# A minibinder against the peroxide operon regulator, mutation by mutation

Our target was the peroxide operon regulator from Bacteroidota: MNVDCKDIQELIKAKNLKVTPQRIVVLEAIYSLQNHPTAEQIIDFIHQKHPSIAVGTVYKTLDTFVGHGVIRKVLTDEDIMRYDGILEHHHHLYNESNGEIRDYINEELDEMLKTYFEKNGIEGYKINSITLHINGKSINK

The starting binder had 71 residues: SIDNDFRNFLREWRKRLPKPQRMIRKGGKEREQRDGNLTWRYRLDGRRLVLYVYYRRGEFSVRMEMKLIKQ

Here is the predicted structure of the unmutated complex.
């Protein structure tokens, strides 16, 4: 998934937040990382290129983004809090036998969807996201 | 496998559902239609459009949600 700087700025503006360099950097980190990064992963990623951004600033920015609906907190385990970009799109596998939900990432599937809807799009509309919720027994065993 | 089941879903999609641009009727904010194993529904709310496609065959099912915005 590739999100450019203009898209990031529009996401921040759409939620009634001022666009600042620090906010752009934090949101870029979230969209660059995969699988719902932790705050530590976000901080480590940011510090590779922006070591002067304080850890506390990153945490405050994450809290602000959650409060304004730019991103969401994801609780996969009681021990670890993770973050997910709302424009980030990923699929879900639901195991009907145990009620477990898992993220499913499949580049071949994403390419098939992209190709199909490039040819069969809805005139006058831009696709923001496609989410599949796939259910069955023994999925991902 | 999930790949095989998903290819079956896409085959039924191509065979049975109208193209996405033909699903939306003029003046309608919401519509749902079933054709065999497939059900599709859309909901229009201002500039936002959500298209749902449901497929079920045996224990395998797919719910596809597309979020679109008017240009």

Let us begin with the site. The binder's fourth strand paired, backbone to backbone, with the target's strand from Lys126 to Asn135. Its first helix lay against a target helix bearing Leu109, Met112, Tyr116 and Phe117, while target Ile122 and Tyr125 offered a further hydrophobic patch.

All structures and outcomes here are computed predictions, with no binding measurements behind them. Each candidate was made from the best binder so far, the baseline, and compared with it.

## 1. Gln21Thr and Ile69Asn

Gln21, in the first helix, grazed the target's Asn120–Glu123 loop, and Ile69, in the fourth strand, paired with target Lys126. Predicted binding after both mutations was on par with the baseline. Thr21 made no lasting contact, and Asn69 added a hydrogen bond to target Asn128 without evident benefit.

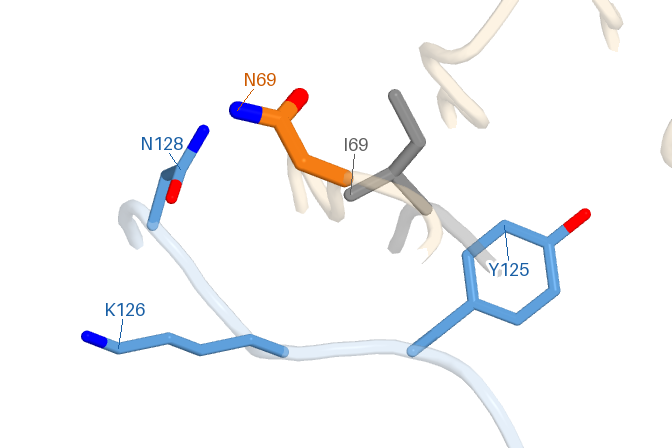
Ile69Asn is shown with the old side chain gray, the new one orange, and target Tyr125, Lys126 and Asn128 blue. These views use one predicted model apiece and draw its polar contacts as dashes; the text goes by what most predictions agree on, which may be fewer bonds.

## 2. Asp3Met

Asp3, early in the first helix, only brushed target Tyr104 and Asn106. With methionine there, predicted affinity rose sharply, and this candidate became the baseline. Met3 rested against target Glu108, Leu109 and Met112. A flexible nonpolar chain probably suited this greasy patch better than a carboxylate, which Glu108 would repel.

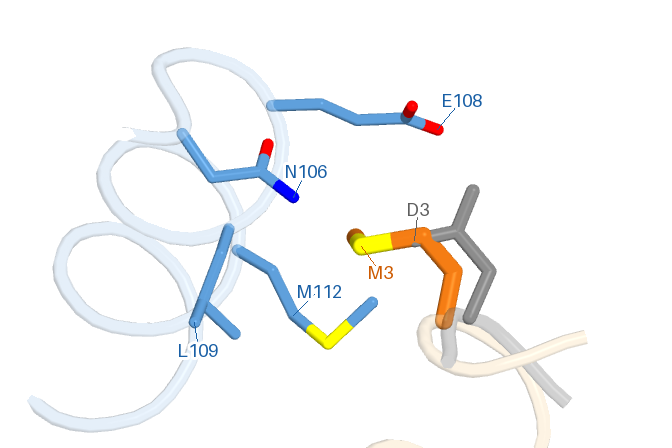
Asp3Met is shown with target Asn106, Glu108, Leu109 and Met112.

## 3. Leu68Gln and Gln71Trp

Leu68, in the fourth strand, touched target Ile122 and Tyr125 through Ile127; terminal Gln71 touched Gly124 through Lys126. With both mutations adopted, the binder was predicted to bind far more loosely. Gln68 lost Ile122 and Lys126, and Trp71 packed only against Tyr125. Burying a polar amide may have been costly, though tryptophan could share the blame.

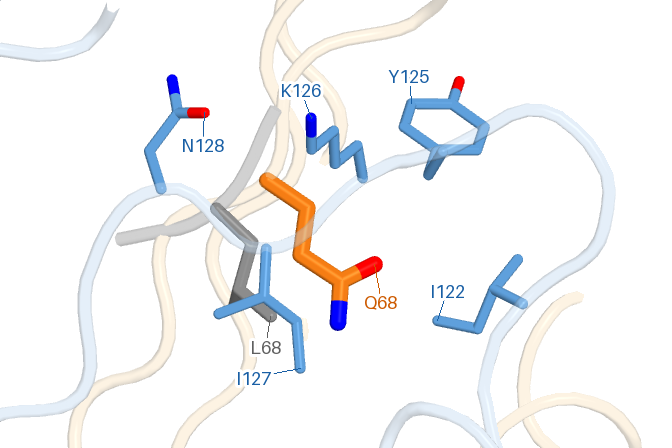
Leu68Gln is shown with target Ile122, Tyr125 and Ile127.

## 4. Lys70Arg

Lys70 ended the fourth strand, lying against target Tyr125. The modeled complex suggested that arginine did not change binding. Arg70 kept that contact, presumably because both side chains are long, flexible and positive.

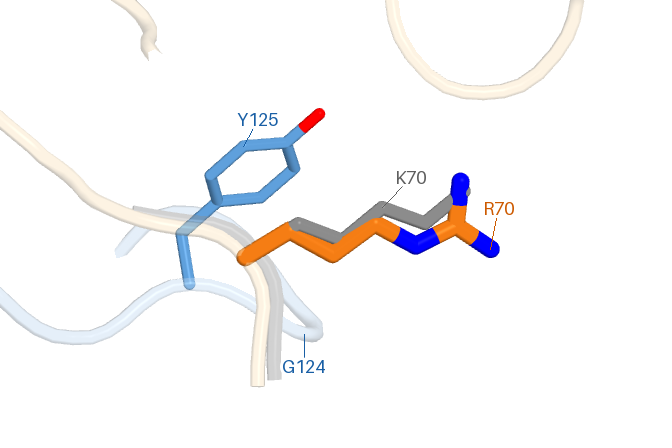
Lys70Arg is shown with target Gly124 and Tyr125.

## 5. Ile69Tyr

Ile69 held target Lys126 through its backbone alone. Computed binding with tyrosine matched the baseline. Tyr69 kept that bond and reached target Gln34. As with asparagine, the backbone seemed to matter more than the side chain.

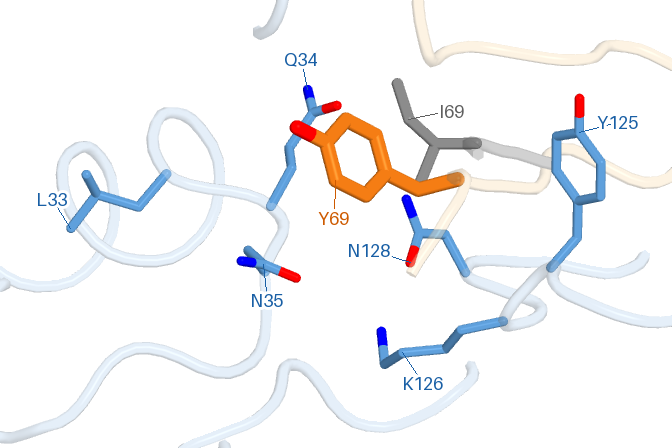
Ile69Tyr is shown with target Gln34, Lys126 and Asn128.

## 6. Leu68Tyr and Gln71Asp

Leu68 sat on the target's Ile122–Tyr125 patch, with Gln71 alongside at Gly124 through Lys126. With both replaced, predicted affinity stayed put. Tyr68 preserved leucine's contacts, while Asp71 retained only Gly124. An aromatic ring could apparently supply the nonpolar surface that glutamine lacked.

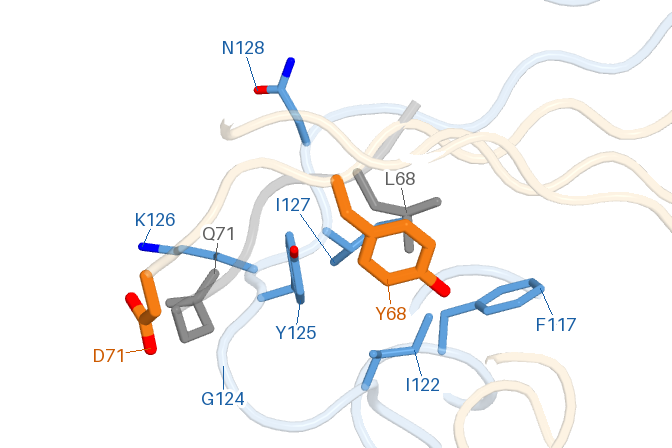
Leu68Tyr and Gln71Asp are shown with target Ile122, Gly124, Tyr125 and Ile127.

## 7. Arg63His

Arg63, in the fourth strand, paired with the backbone of target His133. With histidine adopted, the binder was expected to bind as before. The pairing survived, suggesting that arginine's charge was dispensable.

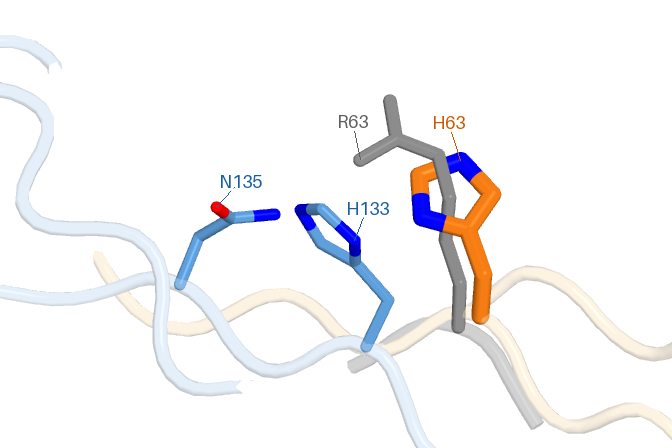
Arg63His is shown with target His133 and Asn135.

## 8. Leu49Phe

From the third strand, Leu49 reached target Ile122 and Tyr125. The model suggested that phenylalanine loosened binding. Phe49 kept both partners, but binder Leu10 lost target Leu113 and Tyr116. Perhaps the larger ring disturbed the seating of the helix.

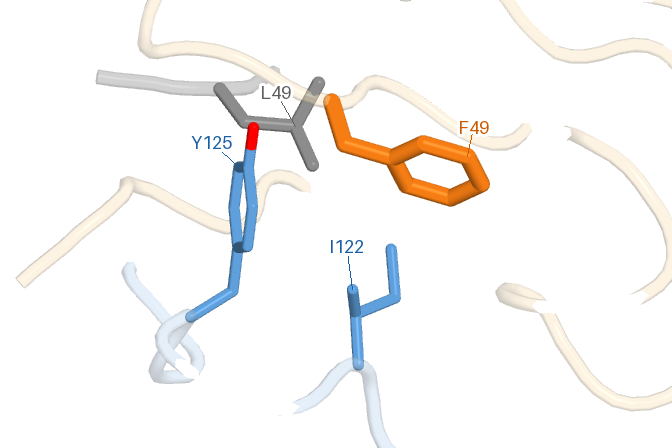
Leu49Phe is shown with target Ile122 and Tyr125.

## 9. Arg14Glu

Arg14, in the first helix, leaned on target Tyr116. Predicted binding after the charge reversal was level with the baseline. Glu14 met the same ring, so the contact probably depended little on charge.

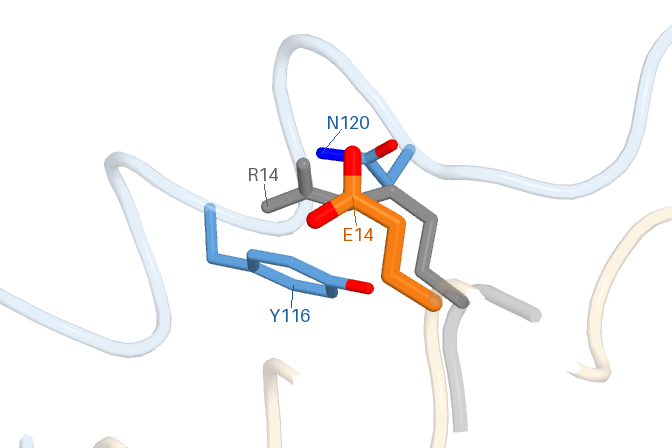
Arg14Glu is shown with target Tyr116 and Asn120.

## 10. Leu49Ala and Arg63Leu

Leu49 touched target Ile122 and Tyr125, and Arg63 paired with target His133. With both mutations, predicted affinity increased, giving us a new baseline. Ala49 scarcely reached Tyr125, while Leu63 added packing against His133 to its backbone bond. Less crowding at 49 or better nonpolar contact at 63 might explain the gain; neither mutation was tried alone.

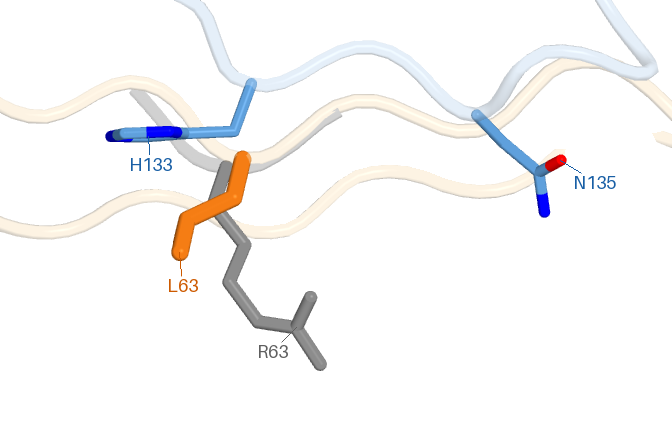
Arg63Leu is shown with target His133 and Asn135.

## 11. Lys67Asp

Lys67, in the fourth strand, made backbone bonds to target Asn128 and Ser129. With aspartate in place, the binder was predicted to bind more loosely. Asp67 kept both and added contacts with Asn128, so the contacts did not explain the loss. Aspartate's low preference for strands might.

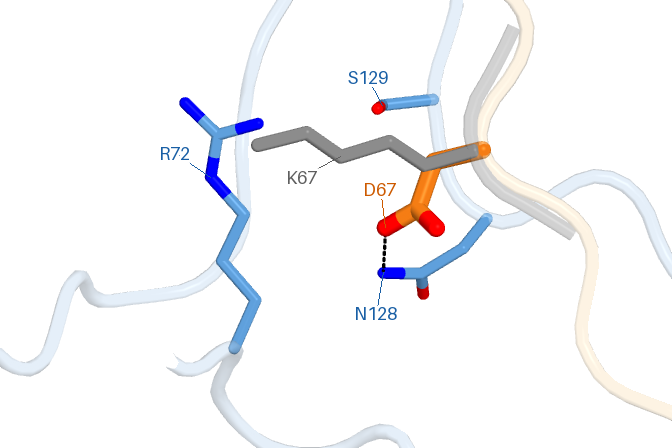
Lys67Asp is shown with target Arg72, Asn128 and Ser129.

## 12. Phe6Glu

Phe6, in the first helix, nestled against target Leu109, Leu132 and Ile134. The modeled complex suggested that glutamate left binding about the same. Glu6 instead hydrogen-bonded to target Tyr104, and binder Leu10 picked up Tyr104 and Ile134. This rearrangement may have offset the loss of the ring and of some Met3 contacts.

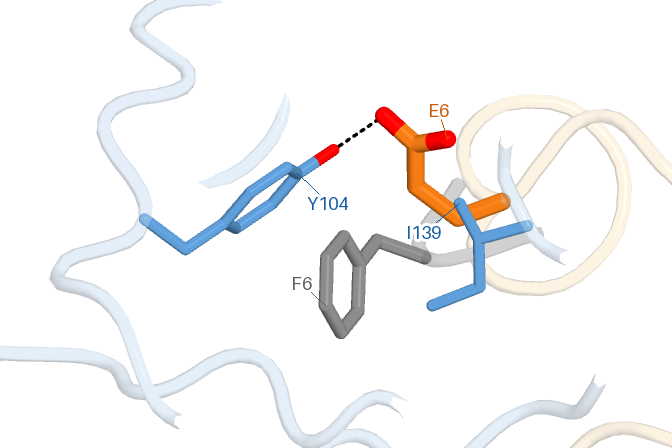
Phe6Glu is shown with target Tyr104 and Ile139.

## 13. Glu59Trp

Glu59, in the loop before the fourth strand, made a backbone hydrogen bond with target Ser138. Predicted binding with tryptophan was worse than the baseline's. Trp59 only skimmed the target, and binder Ser61 lost a hydrogen bond to target Asn135. The ring seemingly found no pocket to compensate.

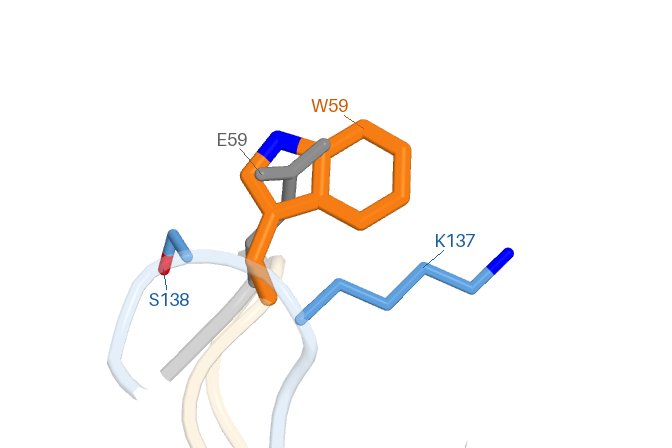
Glu59Trp is shown with target Lys137 and Ser138.

## 14. Lys70Trp

Lys70 still lay against target Tyr125. With tryptophan there, computed affinity fell steeply. Trp70 touched Gly124 as well as Tyr125, but binder Arg25 lost its salt bridge to target Glu123. Since arginine had been tolerated, this position probably favored flexibility or positive charge.

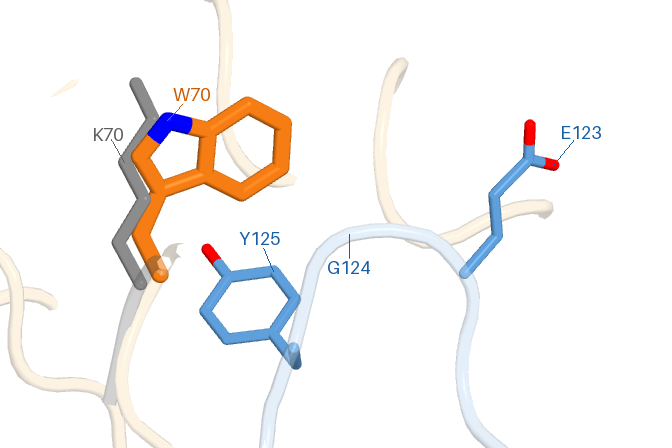
Lys70Trp is shown with target Glu123, Gly124 and Tyr125.

## 15. Met3Arg and Leu17Met

Met3 covered target Glu108, Leu109 and Met112, while Leu17, further along the helix, grazed the target's Asn120 loop. Once both were mutated, the binder was expected to bind much more loosely. Arg3 formed a salt bridge with Glu108 but abandoned the hydrophobic pair, and Met17 had no stable partner. Lost helix packing, including at binder Leu10, was a plausible cause.

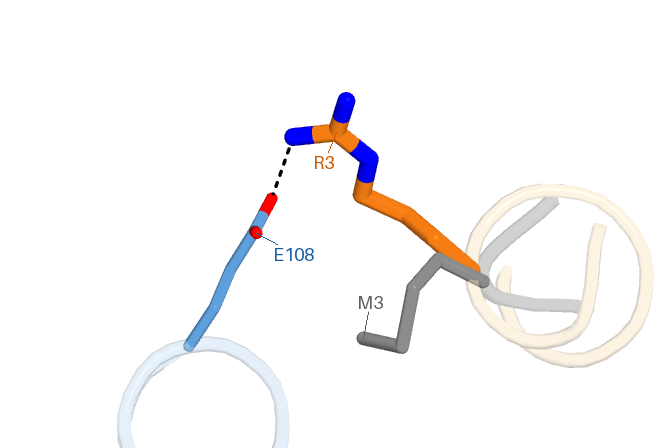
Met3Arg is shown with target Glu108.

## 16. Arg48Leu and Leu63Trp

Arg48, in the third strand, had no regular target contact, and Leu63 rested on target His133. The model suggested that this pair of mutations greatly loosened binding. Leu48 stayed unengaged and Trp63 kept His133, so local contacts explained little. Farther away, binder Gln21 lost target Ile122, and the bridge from Arg25 to target Glu123 broke.

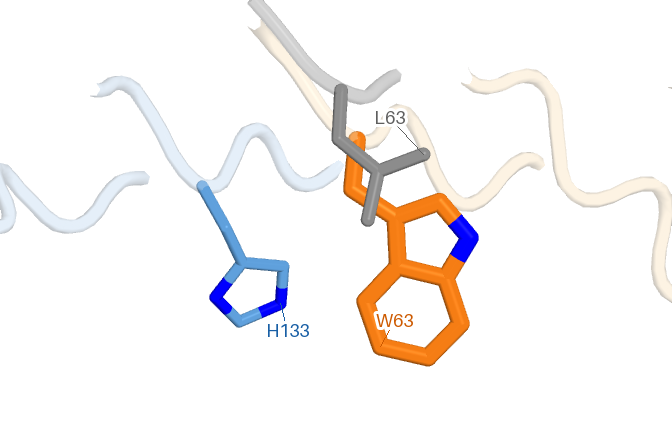
Leu63Trp is shown with target His133.

## 17. Arg7Leu and Met66Glu

Arg7, in the first helix, formed a salt bridge with target Glu108 and touched Met112. Met66, in the fourth strand, sat among target Phe117, Ile122 and Ile127. Predicted binding after both mutations was far worse. The binder shifted, Leu7 hardly reached the target, and Glu66 faced Phe117, Ile127 and Ile130. Burying a charge and losing the bridge could each have contributed.

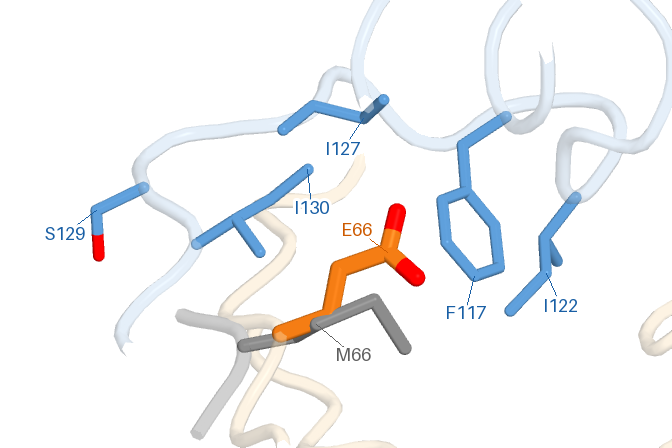
Met66Glu is shown with target Phe117, Ile122, Ile127 and Ile130.

## 18. Met3Arg and Gln21Asn

Met3 lay on target Glu108, Leu109 and Met112, while Gln21 touched target Ile122 and hydrogen-bonded to Glu123's backbone. With both mutations, predicted affinity dropped sharply. Asn21 kept those partners, but Arg3 had no steady contact, and binder Arg7 lost Glu108 and Met112. Suspicion again fell on Met3Arg, though it was never tried alone.

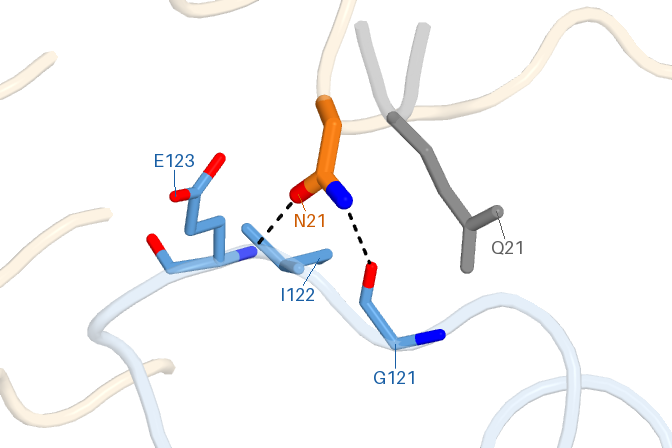
Gln21Asn is shown with target Gly121, Ile122 and Glu123.

## What this target wants

Candidate 10 ranked best overall, carrying Asp3Met, Leu49Ala and Arg63Leu. Its interface was confidently modeled, and its predicted binding was far better than the starting binder's.

Its sequence was: SIMNDFRNFLREWRKRLPKPQRMIRKGGKEREQRDGNLTWRYRLDGRRAVLYVYYRRGEFSVLMEMKLIKQ

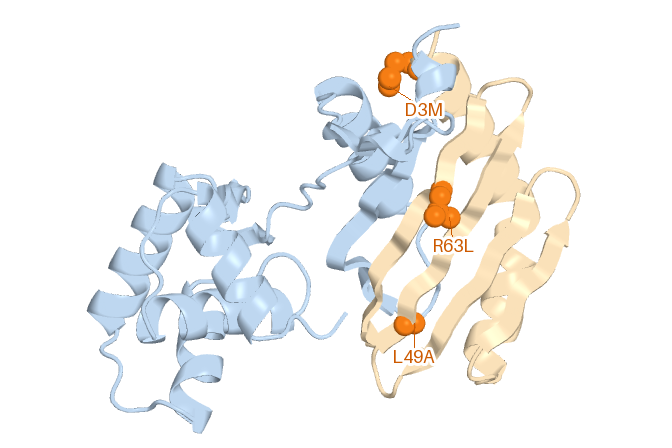
The final complex is shown with the target pale blue, the binder pale orange, and the mutated side chains as orange spheres.

The predictions favor a binder strand that pairs with the target from Gly124 to Asn135 and covers the hydrophobic surface beside it. Binder Val62, Met64, Met66 and Leu68 provided that cover, against target Phe117, Ile122, Tyr125, Ile127, Ile130, Leu132 and Ile134. Tyrosine also served at 68.

On the binder's helix, they favor a nonpolar side chain at position 3, where methionine gave the clearest single gain, with Leu10 against the target helix and Arg7 bridging to target Glu108. Elsewhere, they favor alanine at 49 together with leucine at 63, and lysine or arginine at 70. Positions 6, 14 and 69 tolerated the replacements tried.

They argue against bulky rings at binder positions 49, 59 and 70, and against aspartate at 67. Arginine at 3, tryptophan at 63, glutamate at 66 and glutamine at 68 also look worth avoiding, although each was seen only alongside another mutation.